Engineer: What is the target, and where does the binder sit?

Analyst: It is a bacterial oxidoreductase, or possibly one domain of it. An antibody Fv covers a glutamate-rich helix, a nearby strand and the adjoining loops.

Engineer: Here is the target sequence: MDLPDIYEFHGDWTTYVEELYEIYLETIVNDKTLKFENLPIRTRFKPMTDGKGYGFWHIISDGEEEDERDIDFRRCERLPWVHYCIKNAKQPPAPISWWKNKRGSKTHIVILNEDNGFVIILEERKDYYLLKTAYVARSRRLKDLKKERDKYWGL

And the starting Fv: VH: QVQLPESGPRLVKPSETLSLTCSVSGEGASIINARWTWIRQHPGKGLEWIGNIYSIGLTKYSPSLKTRLTISIDTSKNQFYLRLNSATAADTAVYYCARSLYVLDSEGFLVAIIAVWGQGTTVTVSS VL: DIVMTQSPLSLPVTPGEPASISCRSSQSLVYSGDESFLDWYLQKPGQSPQLLIYLVSNRFSGVPDRFSGSGSGTYFTLKISRVEAEDVGVYYCMQDLVYPFTFGQGTKVEIK

Folding the sequences together gives this model.
């Protein structure tokens, strides 16, 4: 299957955020066939903001503090890519590839679509991966990410 | 309280299109952020899931019906629809629309369940 | 498709007595952890189906505590501790782990 089209912002945030939440619910929360390396993908629900789960807000916004998060419309529009990129992530060489990144006691999975710079971050858990965030890497960051991937795989 | 009356022709000729409407009402009912479902029940047999839709048109279809099936939604009318092309006698059934609710599992993850059903409408496919 | 198989298909009961219905899936219904994606519905005569139990053992709002569910993986049981006349109808198990969602054949519970 091909990379889905972006879900373009149409100018009305109130309606758009509800539509994005439907995409999130169906493609990430409800699709039990969505897996990475044969383990399921989960997202955090609590705490909620405006009736929507924590994991949703972290996918579509930027910022380290929950109450200071800024909506990132480039992330919003690319929400449909999250499912596709997780499902198609492979060991390089591949258009969409992954590697591990240790951060203290936690291990993150980085998934990169190198054609467009879309990045997904998963956190490794005992029997599932927790979807942490997604973003679009700019060309300098994209170069750094490719170097990290190549180092991990010995390329 | 959400109400989900189904409506449409009770008799459909073979090879024609079966078309049904689910009207969503009650509580100033909003069709947004819910998973809407069609399910049917064949005479003397069990229940069969047909498909799901969200307000933005995101759908999932039963593989056995997918080539003949269209589910659509009109948020301005608070309605969603079933179209099943090339009807046969095997499509004779009671058709239900339904709505999912969201609950938390024991680990606090969000799960959808099919919880609210319409009254059902009988469709017969016969000459 | 996950095939759901119920037993028995017909269950005559006497009011005040217990009843038990089993449901078996052709594949495990576990997603992550130990949660199984199995729900129970009751269709009373002349009515649409109504949700009784979700995620194996959770009673839906308004469902009497005489209904209980148990099981895991591929084998599940619905129990009615003391059957009442209003409990007659057809009971269905359903999996909603993977598309297409599938139902058991139904168990018809009726008064002897």

Analyst: Numbering runs sequentially along each chain, with H: for heavy, L: for light and no prefix for the target. All structures and binding changes here are computed, with none measured in a lab.

Engineer: Take glutamate in place of H:Tyr102, which rests on Leu25 and hydrogen-bonds to Asn30.

Analyst: The predicted effect is neutral, so the starting design remains the running best. Glutamate only grazes those residues, and H:Tyr54 loses its bond to Glu26. Two gains may compensate: the H:Ala112 backbone bonds to Asn30, and H:Leu58 meets Ile23.

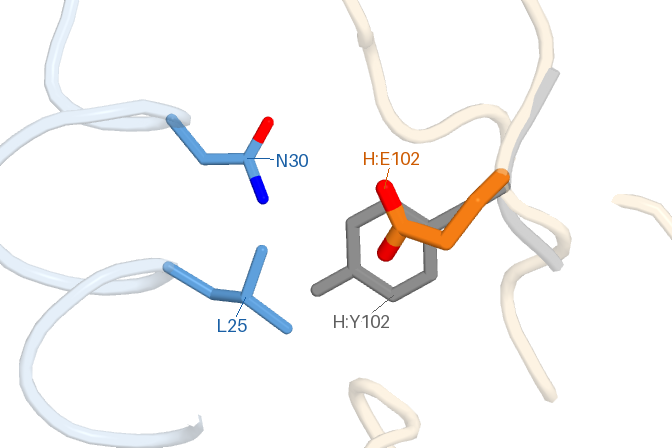
Glutamate in place of H:Tyr102 near Leu25 and Asn30, with the old side chain gray, the new one orange and target residues blue. Each close-up shows one of several predicted models, with close polar atoms joined by dashes; the discussion ignores those that don't recur across predictions.

Engineer: What about glycine in place of H:Asn33? The asparagine lies against Glu18 and Tyr21, hydrogen-bonds to Glu18 and makes a backbone bond to Glu22.

Analyst: The predicted effect is positive, making this the running best. Only the backbone bond remains at that position, while H:Leu58 gains contact with Ile23. Losing the side chain may let the loop settle more comfortably against the helix.

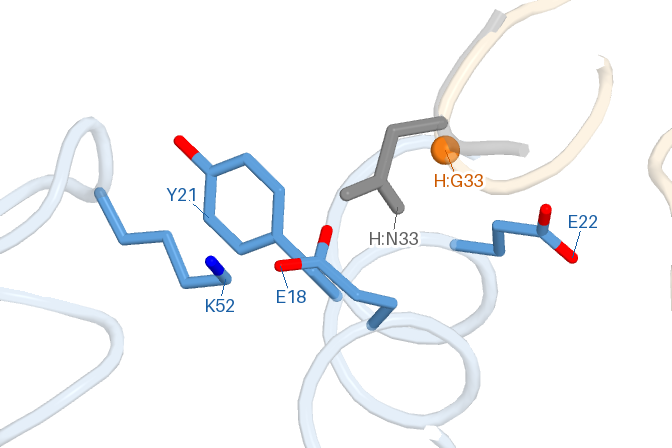
Glycine in place of H:Asn33, with Glu18, Tyr21 and Glu22.

Engineer: Consider aspartate in place of H:Ser55 with alanine in place of L:Ser32. The first serine bonds to Glu22 through side chain and backbone, and the second bonds to Arg42.

Analyst: This pair has a strongly negative predicted effect and is dropped. No reliable binding arrangement emerges. Aspartate could repel Glu22, and alanine lacks the hydroxyl that meets Arg42, but their contributions cannot be separated.

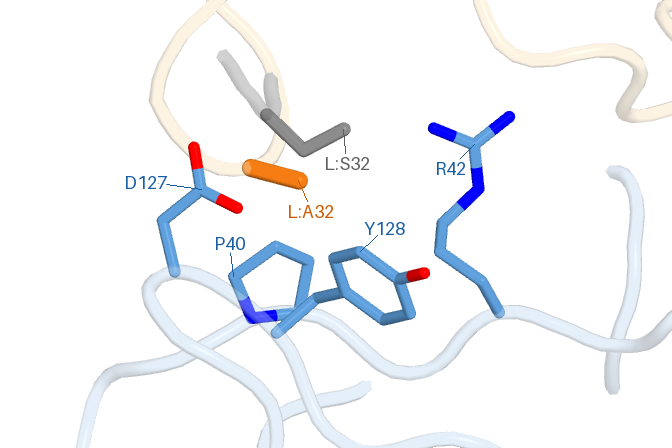
Alanine in place of L:Ser32, overlaid on the earlier design's pose near Pro40, Arg42, Asp127 and Tyr128.

Engineer: And leucine in place of H:Tyr102, plus arginine in place of H:Asp105? The tyrosine contacts Leu25 and Asn30, and the aspartate forms a salt bridge with Arg42.

Analyst: The predicted effect is sharply negative, so neither is kept. The Fv's placement becomes uncertain. Setting a positive charge opposite Arg42 is a plausible cause, though leucine also gives up the group that bonds to Asn30.

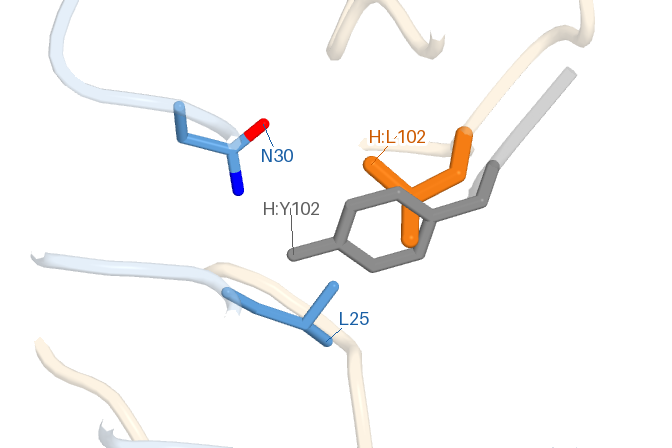
Leucine in place of H:Tyr102, with Leu25 and Asn30.

Engineer: How does valine in place of L:Ser32 fare, given the serine's hydrogen bond to Arg42?

Analyst: Its predicted effect is positive, and it joins H:Gly33 in the running best. Valine nestles against Pro40 and Arg42, while L:Glu35 gains a salt bridge to Arg42. A branched nonpolar group probably suits the proline ring and the arginine's hydrocarbon stem.

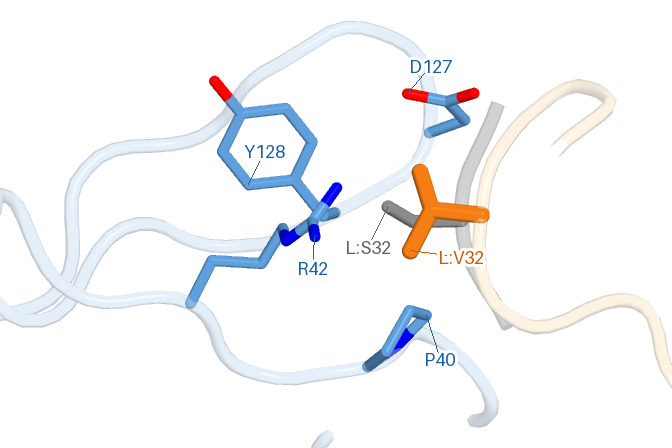
Valine in place of L:Ser32 among Pro40, Arg42, Asp127 and Tyr128.

Engineer: Suppose we put asparagine in place of H:Gly33 and valine in place of H:Ile56. Both current residues make backbone bonds to Glu22, and the isoleucine also leans on Glu19, Glu22 and Ile23.

Analyst: The predicted effect is negative, and the running best stands. Asparagine regains its bond to Glu18, valine trades Ile23 for Tyr7, and both backbone bonds persist. Undoing the helpful glycine may be the cost, although this pair cannot establish that.

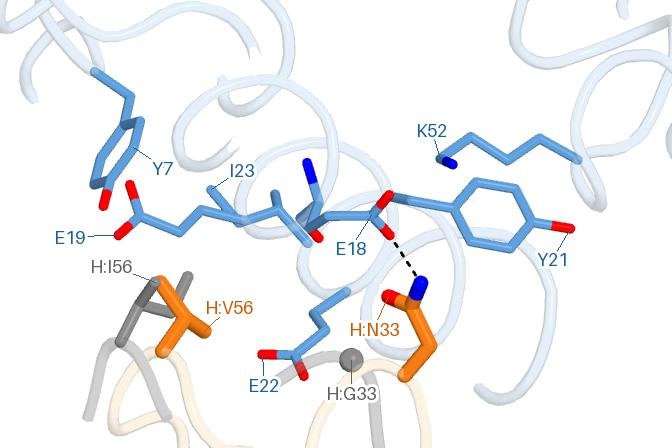
Asparagine in place of H:Gly33 and valine in place of H:Ile56, with Tyr7, Glu18, Glu19, Glu22 and Ile23.

Engineer: What happens with glutamate in place of H:Tyr54? That tyrosine lies across Glu22 and Glu26 and hydrogen-bonds to Glu26 and Asn30.

Analyst: A large negative effect is predicted, so tyrosine stays. The complex has no dependable arrangement. The substitution likely fails by removing a broad ring and putting an acid beside two target acids.

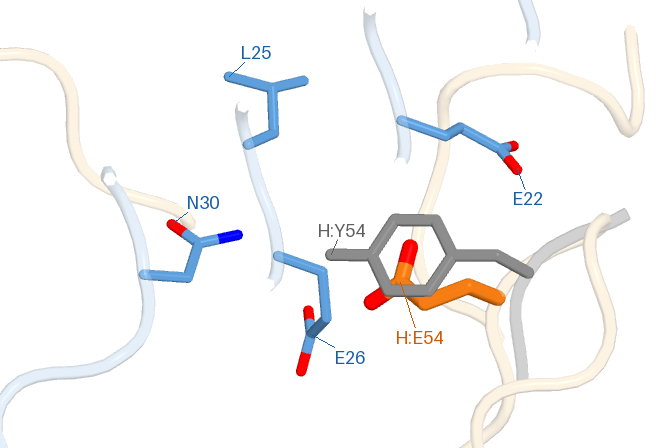
Glutamate in place of H:Tyr54 near Glu22, Glu26 and Asn30.

Engineer: Now lysine in place of H:Ile56, whose side chain touches Glu19, Glu22 and Ile23.

Analyst: The predicted effect is strongly negative, and the candidate is discarded. Lysine touches Tyr7 and Ile23 and keeps the backbone bond, but it stops packing against the glutamates and forms no salt bridge. Despite the surrounding acids, this spot seems to prefer a compact nonpolar group.

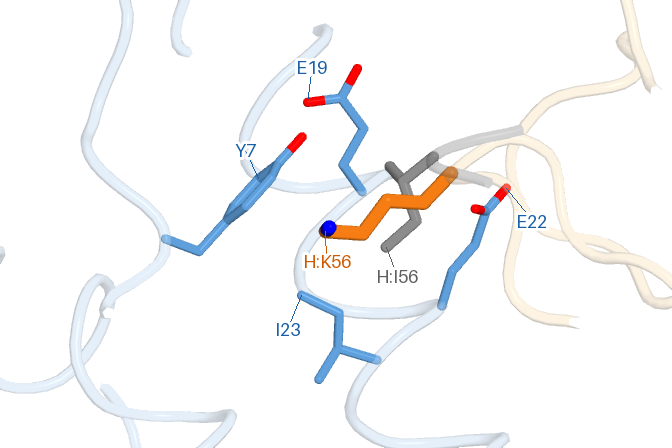
Lysine in place of H:Ile56, with Tyr7, Glu19, Glu22 and Ile23.

Engineer: Take valine in place of H:Ile56, on that same patch, together with threonine in place of L:Glu35, which forms a salt bridge with Arg42.

Analyst: Together they have a positive predicted effect, and both enter the running best. Valine keeps its packing on Glu19 and Glu22 and the backbone bond, but leaves Ile23. Threonine makes no lasting target contact. These losses do not explain the gain, and neither substitution can take the credit alone.

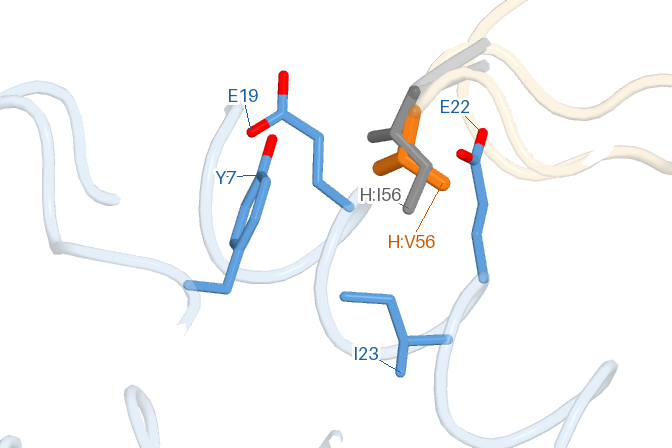
Valine in place of H:Ile56, with Tyr7, Glu19, Glu22 and Ile23.

Engineer: What of glycine in place of H:Ala29 with glutamine in place of H:Ala34? The first alanine has no stable target contact, and the second just brushes Glu22.

Analyst: The predicted effect is negligible, so both alanines remain. Glycine stays clear of the target and glutamine still only skims Glu22, while H:Tyr102 loses its packing on Asn30. Both positions are probably too peripheral to matter much.

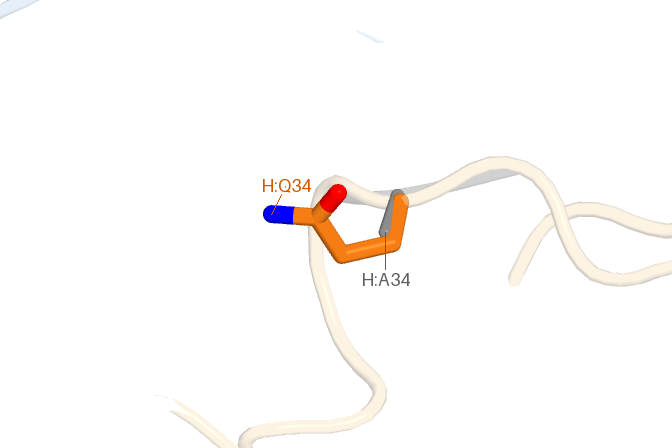
Glutamine in place of H:Ala34, with no target residue close enough to draw.

Engineer: Consider tryptophan in place of H:Tyr102 and arginine in place of L:Gly33. The tyrosine sits on Leu25 and Asn30 and bonds to Asn30, while the glycine hardly reaches Asp127.

Analyst: Here the predicted effect is negative, and neither carries forward. Tryptophan retains Leu25 but loses Asn30, and arginine gains packing and a salt bridge with Asp127. The larger ring may fit poorly, or arginine may disturb a loop that suits glycine.

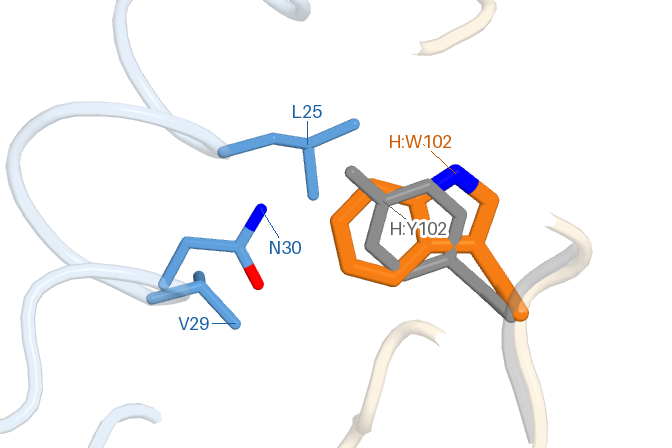
Tryptophan in place of H:Tyr102 near Leu25, Val29 and Asn30.

Engineer: And glycine in place of H:Ala29 by itself, where the alanine has no steady hold on the target?

Analyst: The predicted effect is again neutral, leaving the running best unchanged. Glycine makes no lasting contact either, which probably explains the indifference. H:Tyr102 once more loses its packing on Asn30, at no evident cost.

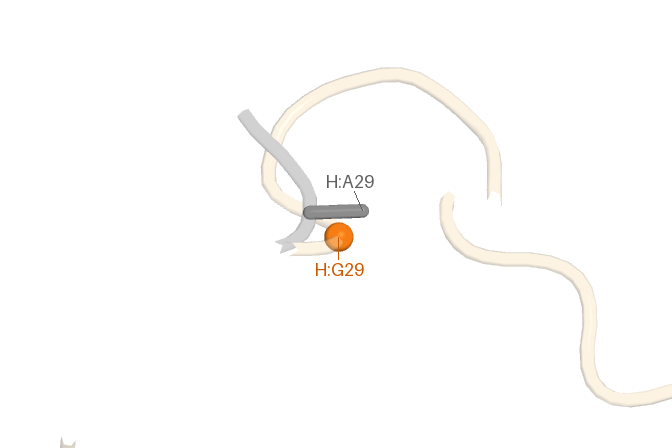
Glycine in place of H:Ala29, with no target residue within drawing range.

Engineer: How about phenylalanine in place of L:Tyr31? The tyrosine presses against Lys32, Pro40 and Arg42 and bonds to the Ile41 backbone.

Analyst: Essentially no effect is predicted, and tyrosine is retained. Phenylalanine loses the hydrogen bond but keeps all the packing, suggesting that the ring matters more than the hydroxyl.

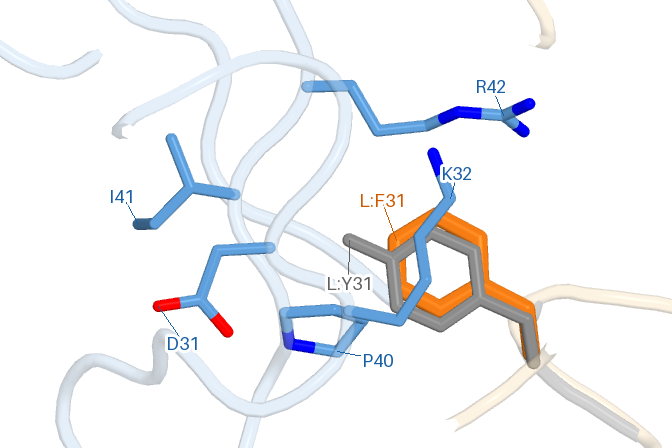
Phenylalanine in place of L:Tyr31, with Lys32, Pro40, Ile41 and Arg42.

Engineer: What about arginine in place of H:Tyr102, with its contacts to Leu25 and Asn30?

Analyst: The predicted effect is heavily negative, so the running best holds. Arginine lies against Tyr21 and Leu25 and loses Asn30. Glutamate also gives up the Asn30 bond yet is tolerated, so that loss alone is an incomplete explanation. Arginine's length or positive charge may be the problem, and it brings no replacement bond to Asn30.

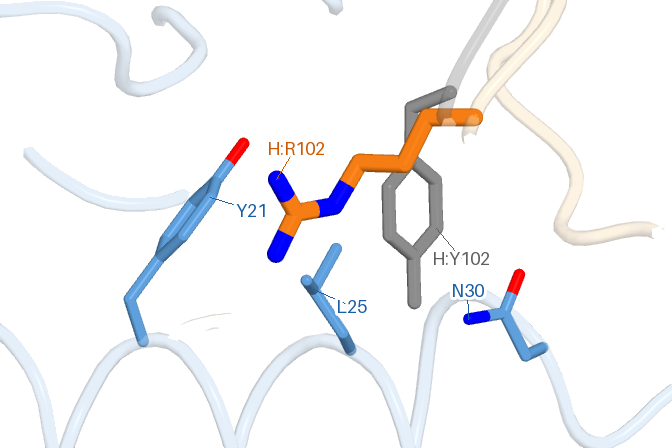
Arginine in place of H:Tyr102, with Tyr21, Leu25 and Asn30.

Engineer: Which design comes out best overall?

Analyst: The one carrying H:Gly33, H:Val56, L:Val32 and L:Thr35. Its predicted improvement over the start is large, and its interface is modelled confidently.

Its sequence is: VH: QVQLPESGPRLVKPSETLSLTCSVSGEGASIIGARWTWIRQHPGKGLEWIGNIYSVGLTKYSPSLKTRLTISIDTSKNQFYLRLNSATAADTAVYYCARSLYVLDSEGFLVAIIAVWGQGTTVTVSS VL: DIVMTQSPLSLPVTPGEPASISCRSSQSLVYVGDTSFLDWYLQKPGQSPQLLIYLVSNRFSGVPDRFSGSGSGTYFTLKISRVEAEDVGVYYCMQDLVYPFTFGQGTKVEIK

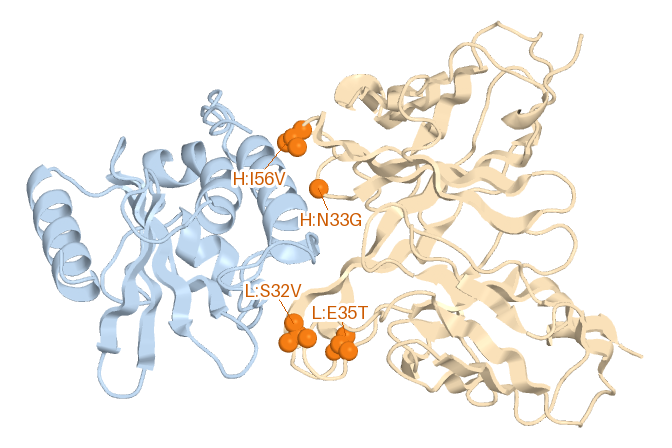
The final complex, with the target pale blue, the binder pale orange and side chains that differ from the start as orange spheres.

Engineer: So what does this target want from a binder?

Analyst: Along the acidic helix, the predictions favor uncharged residues that fit closely. H:Gly33, H:Ser55 and H:Val56 hold Glu22 through backbone bonds, with no side chain needed at H:33 and a compact nonpolar one preferred at H:56. H:Tyr54 supplies a ring and bonds to Glu26 and Asn30. H:Tyr102 covers Leu25 and Asn30, and no tested replacement improves on it.

Around the strand, they favor an aromatic ring at L:31 and a small branched hydrophobe at L:32, which ends up against Pro40 and Tyr128. H:Asp105 and H:Glu107 pair with Arg42, H:Phe109 lies against it, and H:Leu104 and H:Leu110 cover Phe45, though none of these is tested alone.

The predictions argue against glutamate at H:54, lysine at H:56 and arginine at H:102. Paired substitutions also cast doubt on aspartate at H:55 and arginine at H:105. An added hydrogen bond or salt bridge is no guarantee of better predicted binding on this surface.